Q: The target is the ferric uptake regulation protein from Actinomycetota: MIVVAKPLRTTKQRTAILGALESAQDFMTAQQLHDLLRADGESVGLATVYRNMQPLVDAGLVDVIITDSGEAIYRQCTTESHHHHLVCRTCGKTIEFLPPELEGWANKVAEENGFTQIEHTLEIFGLCPDCSASSAAK

The starting design is a 76-residue minibinder: SPPRRRLRFFLKDENGNIIQLGFFSNASVESVKKLIESLAPLMRSFERVRVIVNDRKEVTFKKGELDLEEIYRLIQ

Co-folded model of the target and the binder:
């Protein structure tokens, strides 16, 4: 084990990142996560946040969505089971869901068209009640 | 074996709400074309459809402008 050369600070840094995501429970960009960490007094750099995102996603600890604008947003993964997200496109408020009828449709479409070992995603972006009220006031 | 293919669909309605669908599988060109044909009725009902192939090639259609041949060219 390469303990001396391995990043003990990276382990501490991952813990801080996961703690911030756990507290927020919302999808956020790496920049927003970094802003949150700084506000909490952490000295984690933005580059360190970016470097840790993919390993955390690969480990199943963080969910990632690539938005319509092409930007990645991240959230703590709280379950090992398959799940989908309803996300406020303005504030990132998130509701997890697993709609049985839509799952059935997605699986049927894939199977009928010769896909095997398919992975699928379904994510829905809209406005939460608070953001919807703000938008309607204009 | 066929290559890993990644398809993402961003389906936007007139209110700005988006359904994002992703399909990731080792699949032939013909299987991908069949998938796209199966999704076409759904895609036609949206104000804007954006399709991204393998995180690199993309095309966008407004309502009434969906053209499956443009999507097929991205798969080739």

How does it sit?

A: Its second strand pairs backbone to backbone with the target strand spanning Glu119 to Phe125. Binder Leu21 and the first helix cover a hydrophobic patch including target Trp105, Phe115 and Leu122, while binder Phe10, Arg48 and Arg50 meet target Asp68. Residues discussed here belong to the binder up to number 50, and to the target from 65 onward. All structures and binding changes are computed predictions, not observations.

Q: With that design as the reference, what does Ala27Val do?

A: It is predicted to be neutral, so the reference stays. Either side chain rests against target Phe115 from this loop position.

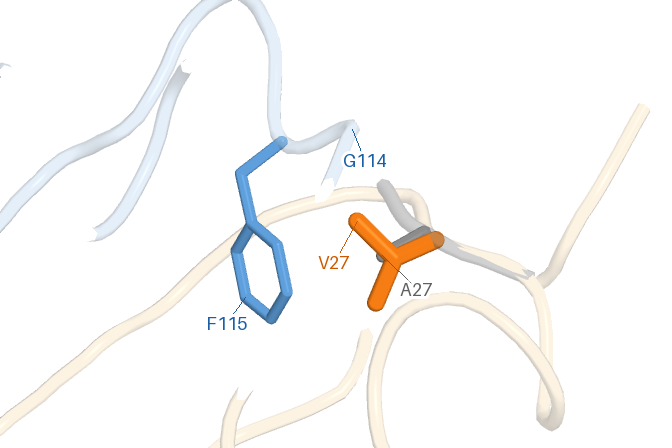
Ala27Val beside target Gly114 and Phe115, with the old side chain gray, the new orange and target residues blue. In every panel, a dashed line is a polar contact in that particular model; the text counts only contacts that most of the models share.

Q: And Val32Ala, in the first helix?

A: It ranks better and becomes the reference. Both residues only graze target Phe115, so the contacts do not explain the gain.

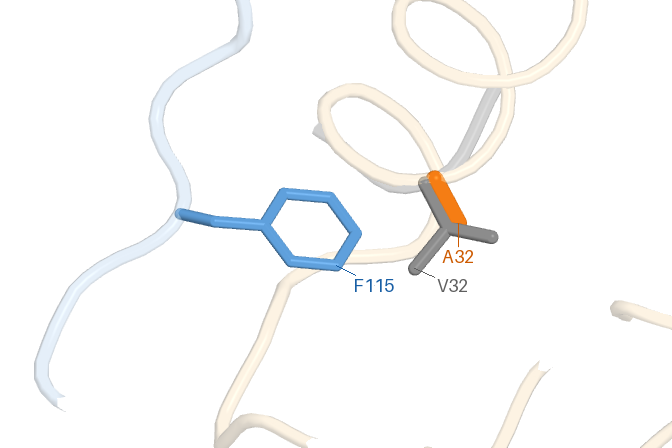
Val32Ala beside target Phe115.

Q: What about Ser25Glu, on the pairing strand?

A: It is predicted to be strongly damaging. Serine touches target Phe115 and Ile118 and hydrogen-bonds to the Thr116 backbone; glutamate keeps only Phe115. A long, charged side chain probably fits poorly here.

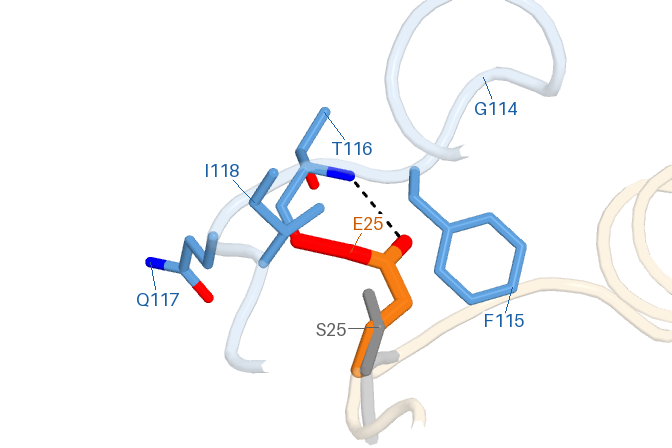
Ser25Glu with target Phe115, Thr116 and Ile118.

Q: How does Leu35Ile fare?

A: It ranks far lower. This helix residue keeps target Phe115 but loses Val109, and contacts shift along the pairing strand. Branching nearer the backbone may spoil the fit despite similar hydrophobicity.

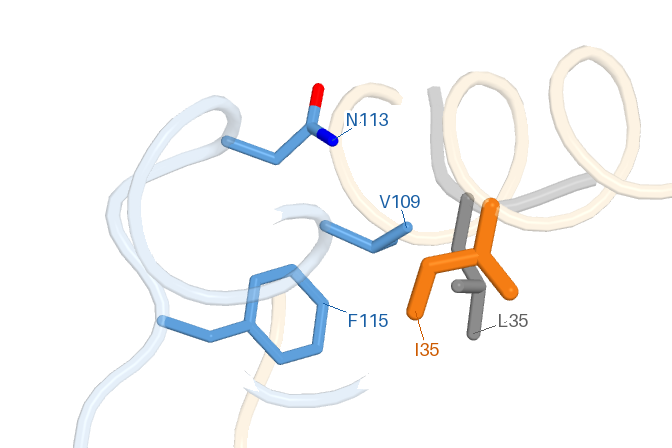
Leu35Ile with target Val109, Asn113 and Phe115.

Q: What comes of Leu21Met/Phe24Trp/Ser31Arg?

A: This step ranks worse. Met21 loses target Trp105, Arg31 exchanges a hydrogen bond to the Asn113 backbone for packing, and Trp24 keeps the old contacts. No single substitution can be blamed.

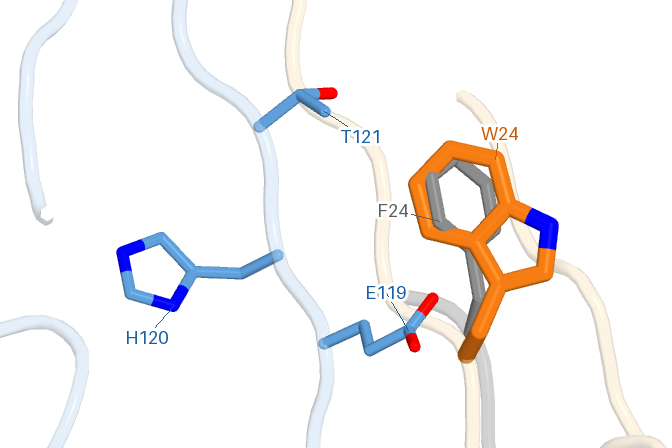
Phe24Trp with target Glu119, His120 and Thr121.

Q: And Leu21Lys alone?

A: It is predicted to impair binding severely. Leucine lies against target Trp105 and Leu122, whereas the lysine variant has no reliable placement, plausibly because burying a charge there is costly.

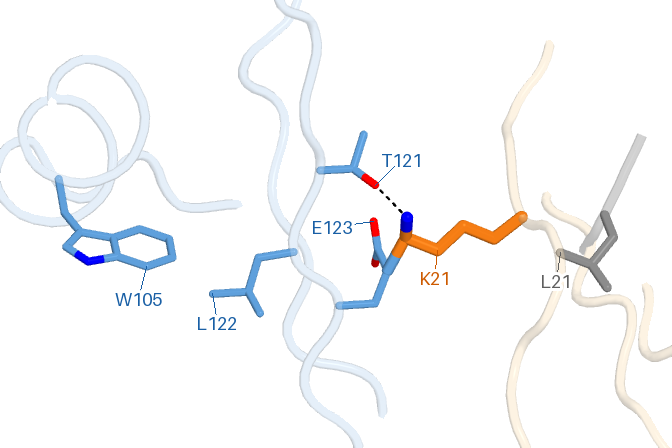
Leu21Lys near target Trp105 and Leu122.

Q: What happens with Ser25Gly?

A: It is predicted to be beneficial and joins the reference. Glycine gives up serine's hydrogen bond and only brushes the target, but binder Leu7 now reaches Phe115, and Phe23 reaches Trp105 and Ala106. Together with the glutamate result, this suggests that less bulk lets the binder settle closer.

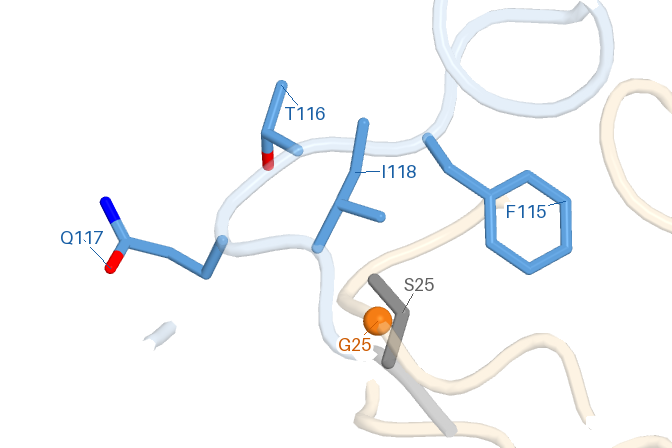
Ser25Gly with target Phe115 through Ile118.

Q: What about Phe10Lys, on the first strand?

A: It ranks lower. The ring lies across target Ile66, Thr67 and Asp68, while lysine finds no lasting partner despite the nearby negative charge. Binder Arg48 also loses its salt bridge to Asp68.

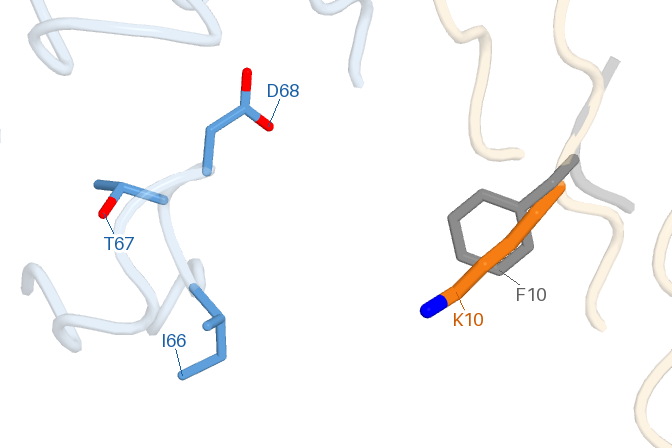
Phe10Lys with target Ile66, Thr67 and Asp68.

Q: And Asn17His?

A: It is predicted to be tolerated, leaving the reference unchanged. Histidine preserves the hydrogen bond to target Arg89 and adds contact with Gly126, without evident benefit.

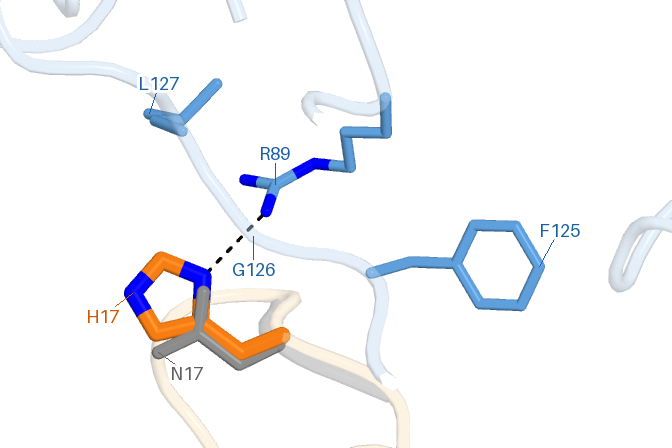
Asn17His near target Arg89 and Gly126.

Q: How does Leu21Thr compare?

A: It ranks far worse, with no dependable bound arrangement. Small, polar threonine probably cannot cover target Trp105 and Leu122 as leucine does.

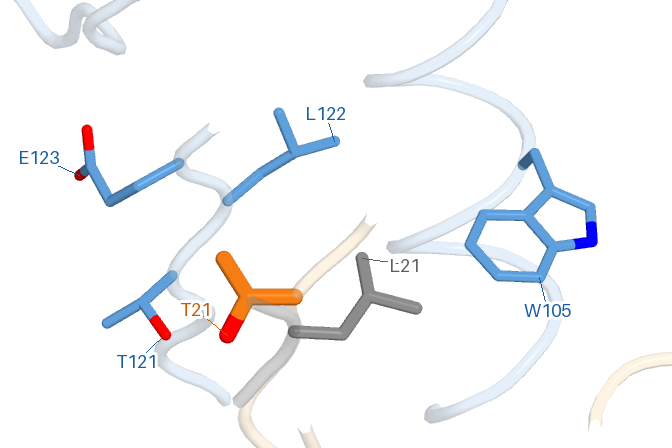
Leu21Thr overlaid on the earlier design's pose, near target Trp105 and Leu122.

Q: What does Arg4Val/Gly16Asp/Gly22Glu do?

A: It is predicted to be highly deleterious. Val4 loses arginine's salt bridge to target Glu119 and hydrogen bond to Gln117. Glu22 stays paired with Thr121 but drops glycine's additional hydrogen bond there, while Asp16 retains the backbone bond to Arg89. Added negative charge near an acidic target strand may contribute.

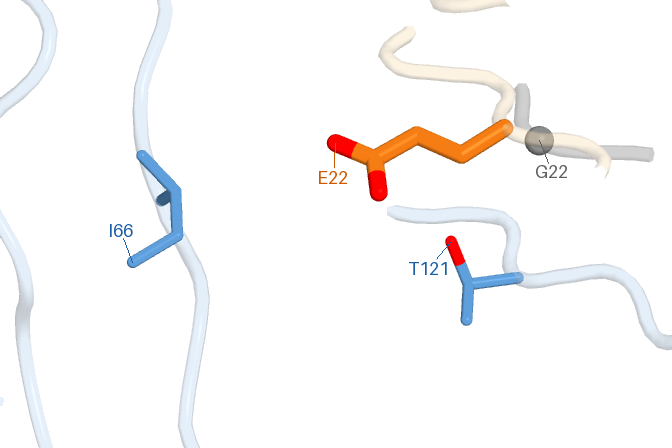
Gly22Glu with target Ile66 and Thr121.

Q: And Ile18Tyr/Phe24Thr/Leu35Ile?

A: The combination ranks worse. Tyr18 adds a hydrogen bond to the target's Asp68 backbone, but Thr24 loses the ring's packing against Glu119 and Thr121, and Ile35 loses Asn113. Leu35Ile is a suspect, given its result alone.

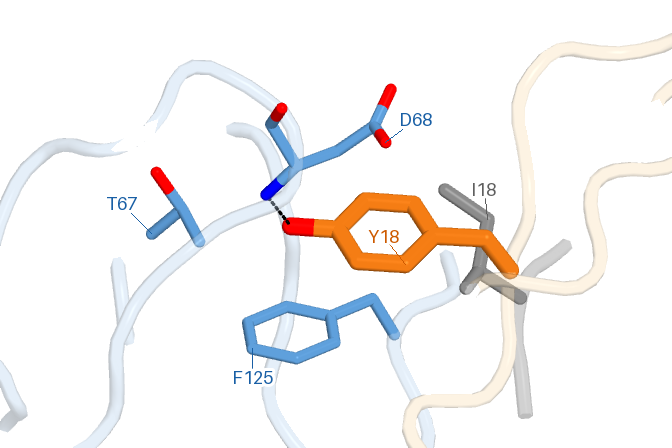
Ile18Tyr with target Thr67, Asp68 and Phe125.

Q: What about Leu42Ala?

A: It is predicted to be neutral and is not kept. The helix loses a contact with target Trp105, and binder Leu21 loses Leu122, so those contacts appear dispensable here.

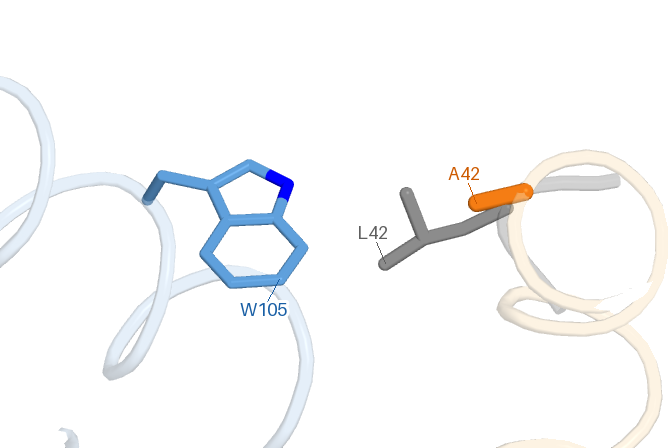
Leu42Ala beside target Trp105.

Q: How does Leu7Pro/Phe10Met/Phe23Tyr fare?

A: It is predicted to impair binding greatly. The original residues touch target Phe115, the Asp68 region and the Trp105 helix, respectively; the variant cannot be placed with confidence. Proline may disrupt the first strand, though its effect is not isolated.

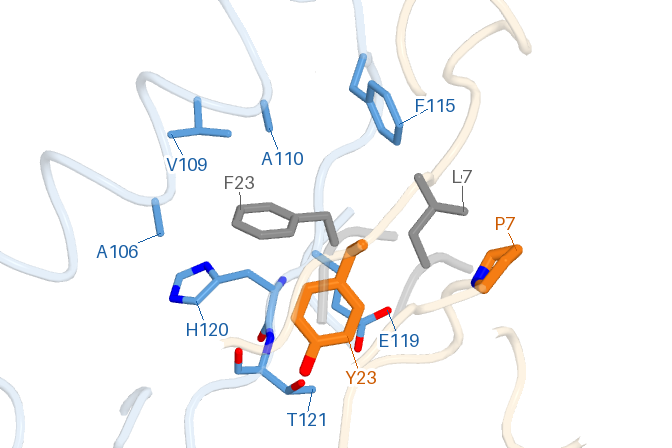
Phe23Tyr and Leu7Pro overlaid on the earlier design's pose, near target Ala106, Val109 and Phe115.

Q: And Phe10Leu?

A: It ranks lower. Leucine merely skims target Thr67, where phenylalanine spans Ile66 to Asp68. With lysine also ranking lower, the broad, flat ring seems to matter.

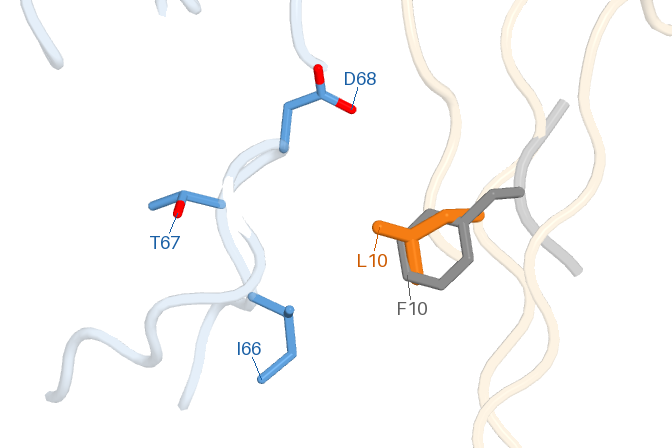
Phe10Leu with target Ile66, Thr67 and Asp68.

Q: What follows from Asn17Tyr/Phe24Met/Lys34Asn?

A: This step is predicted to be damaging. Tyr17 trades the hydrogen bond to target Arg89 for contact with Gly126, and binder Asn15 also releases Arg89. Met24 loses Thr121, while Asn34 still touches Asn113. Several losses could share responsibility.

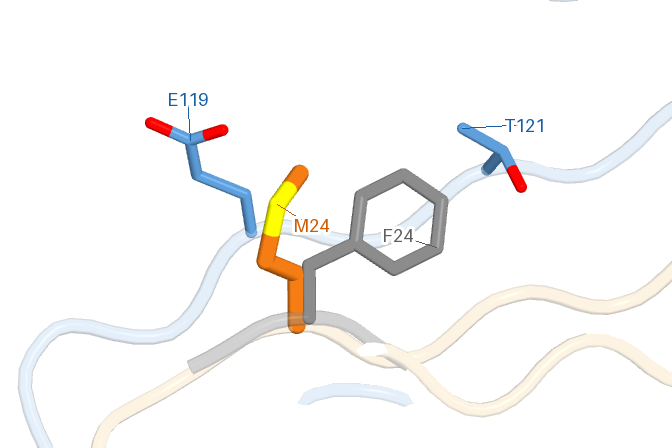
Phe24Met with target Glu119 and Thr121.

Q: And Ile18Val/Gly22Thr/Ser31Val?

A: It ranks much lower. Strand pairing survives, but the shorter Val18 loses packing against target Asp68 and Phe125, and Val31 lacks the hydroxyl that bonds to the Asn113 backbone. Thr22 still hydrogen-bonds to Thr121. Their separate effects are unknown.

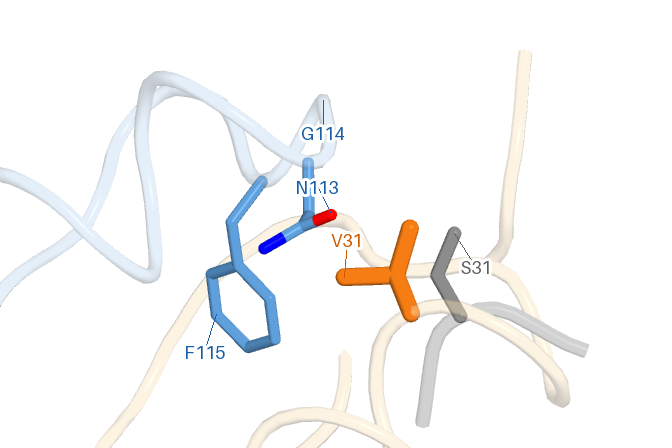
Ser31Val with target Asn113, Gly114 and Phe115.

Q: What does Phe23Trp/Phe24Tyr/Ser38Phe do?

A: It is predicted to improve binding and becomes the reference. Trp23 keeps target Trp105 and Val109, adds Ala110 and His120, and hydrogen-bonds to the Ala106 backbone. Phe38 swaps serine's bond to Asn113 for packing against Val109, while Tyr24 keeps Glu119 but loses Thr121. Fuller coverage of the target helix may outweigh losses that include binder Arg4's salt bridge, but credit belongs to the combination.

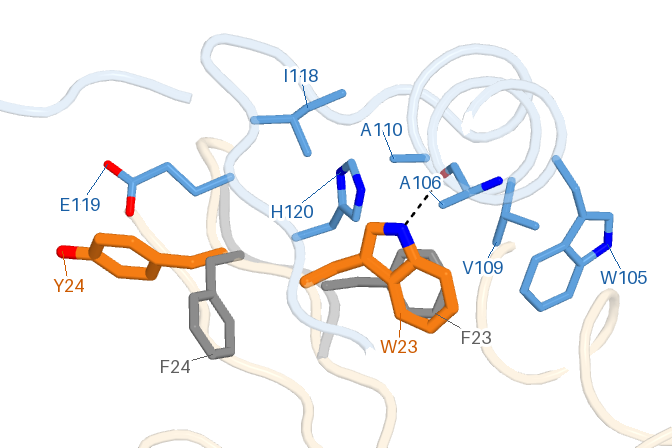
Phe23Trp and Phe24Tyr with target Trp105, Ala106, Val109, Glu119 and His120.

Q: Which design ranks best overall?

A: The one carrying Phe23Trp/Phe24Tyr/Ser25Gly/Val32Ala/Ser38Phe, which ranks far higher than the start and has a confidently predicted interface: SPPRRRLRFFLKDENGNIIQLGWYGNASVESAKKLIEFLAPLMRSFERVRVIVNDRKEVTFKKGELDLEEIYRLIQ

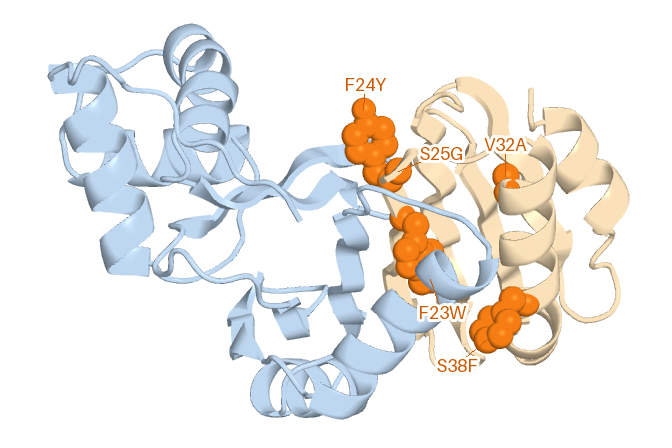
The final complex, with the target pale blue, the binder pale orange and side chains differing from the start as orange spheres.

Q: What does this target want from a binder?

A: The predictions favor a strand that pairs with target Glu119 to Phe125 through binder positions 18, 20, 22 and 24, flanked by well-fitted hydrophobic side chains. They prefer leucine at 21 against Trp105, leucine at 35 against Val109 and Phe115, and phenylalanine at 10 beside Asp68, where binder Arg48 and Arg50 make salt bridges. They also favor small residues at 25 and 32 and, as a set, aromatic Trp23, Tyr24 and Phe38.

They disfavor lysine or threonine at 21, glutamate at 25, isoleucine at 35 and losing the ring at 10. Replacing Gly22 or putting proline in the first strand also looks risky, though that evidence comes only from combined substitutions.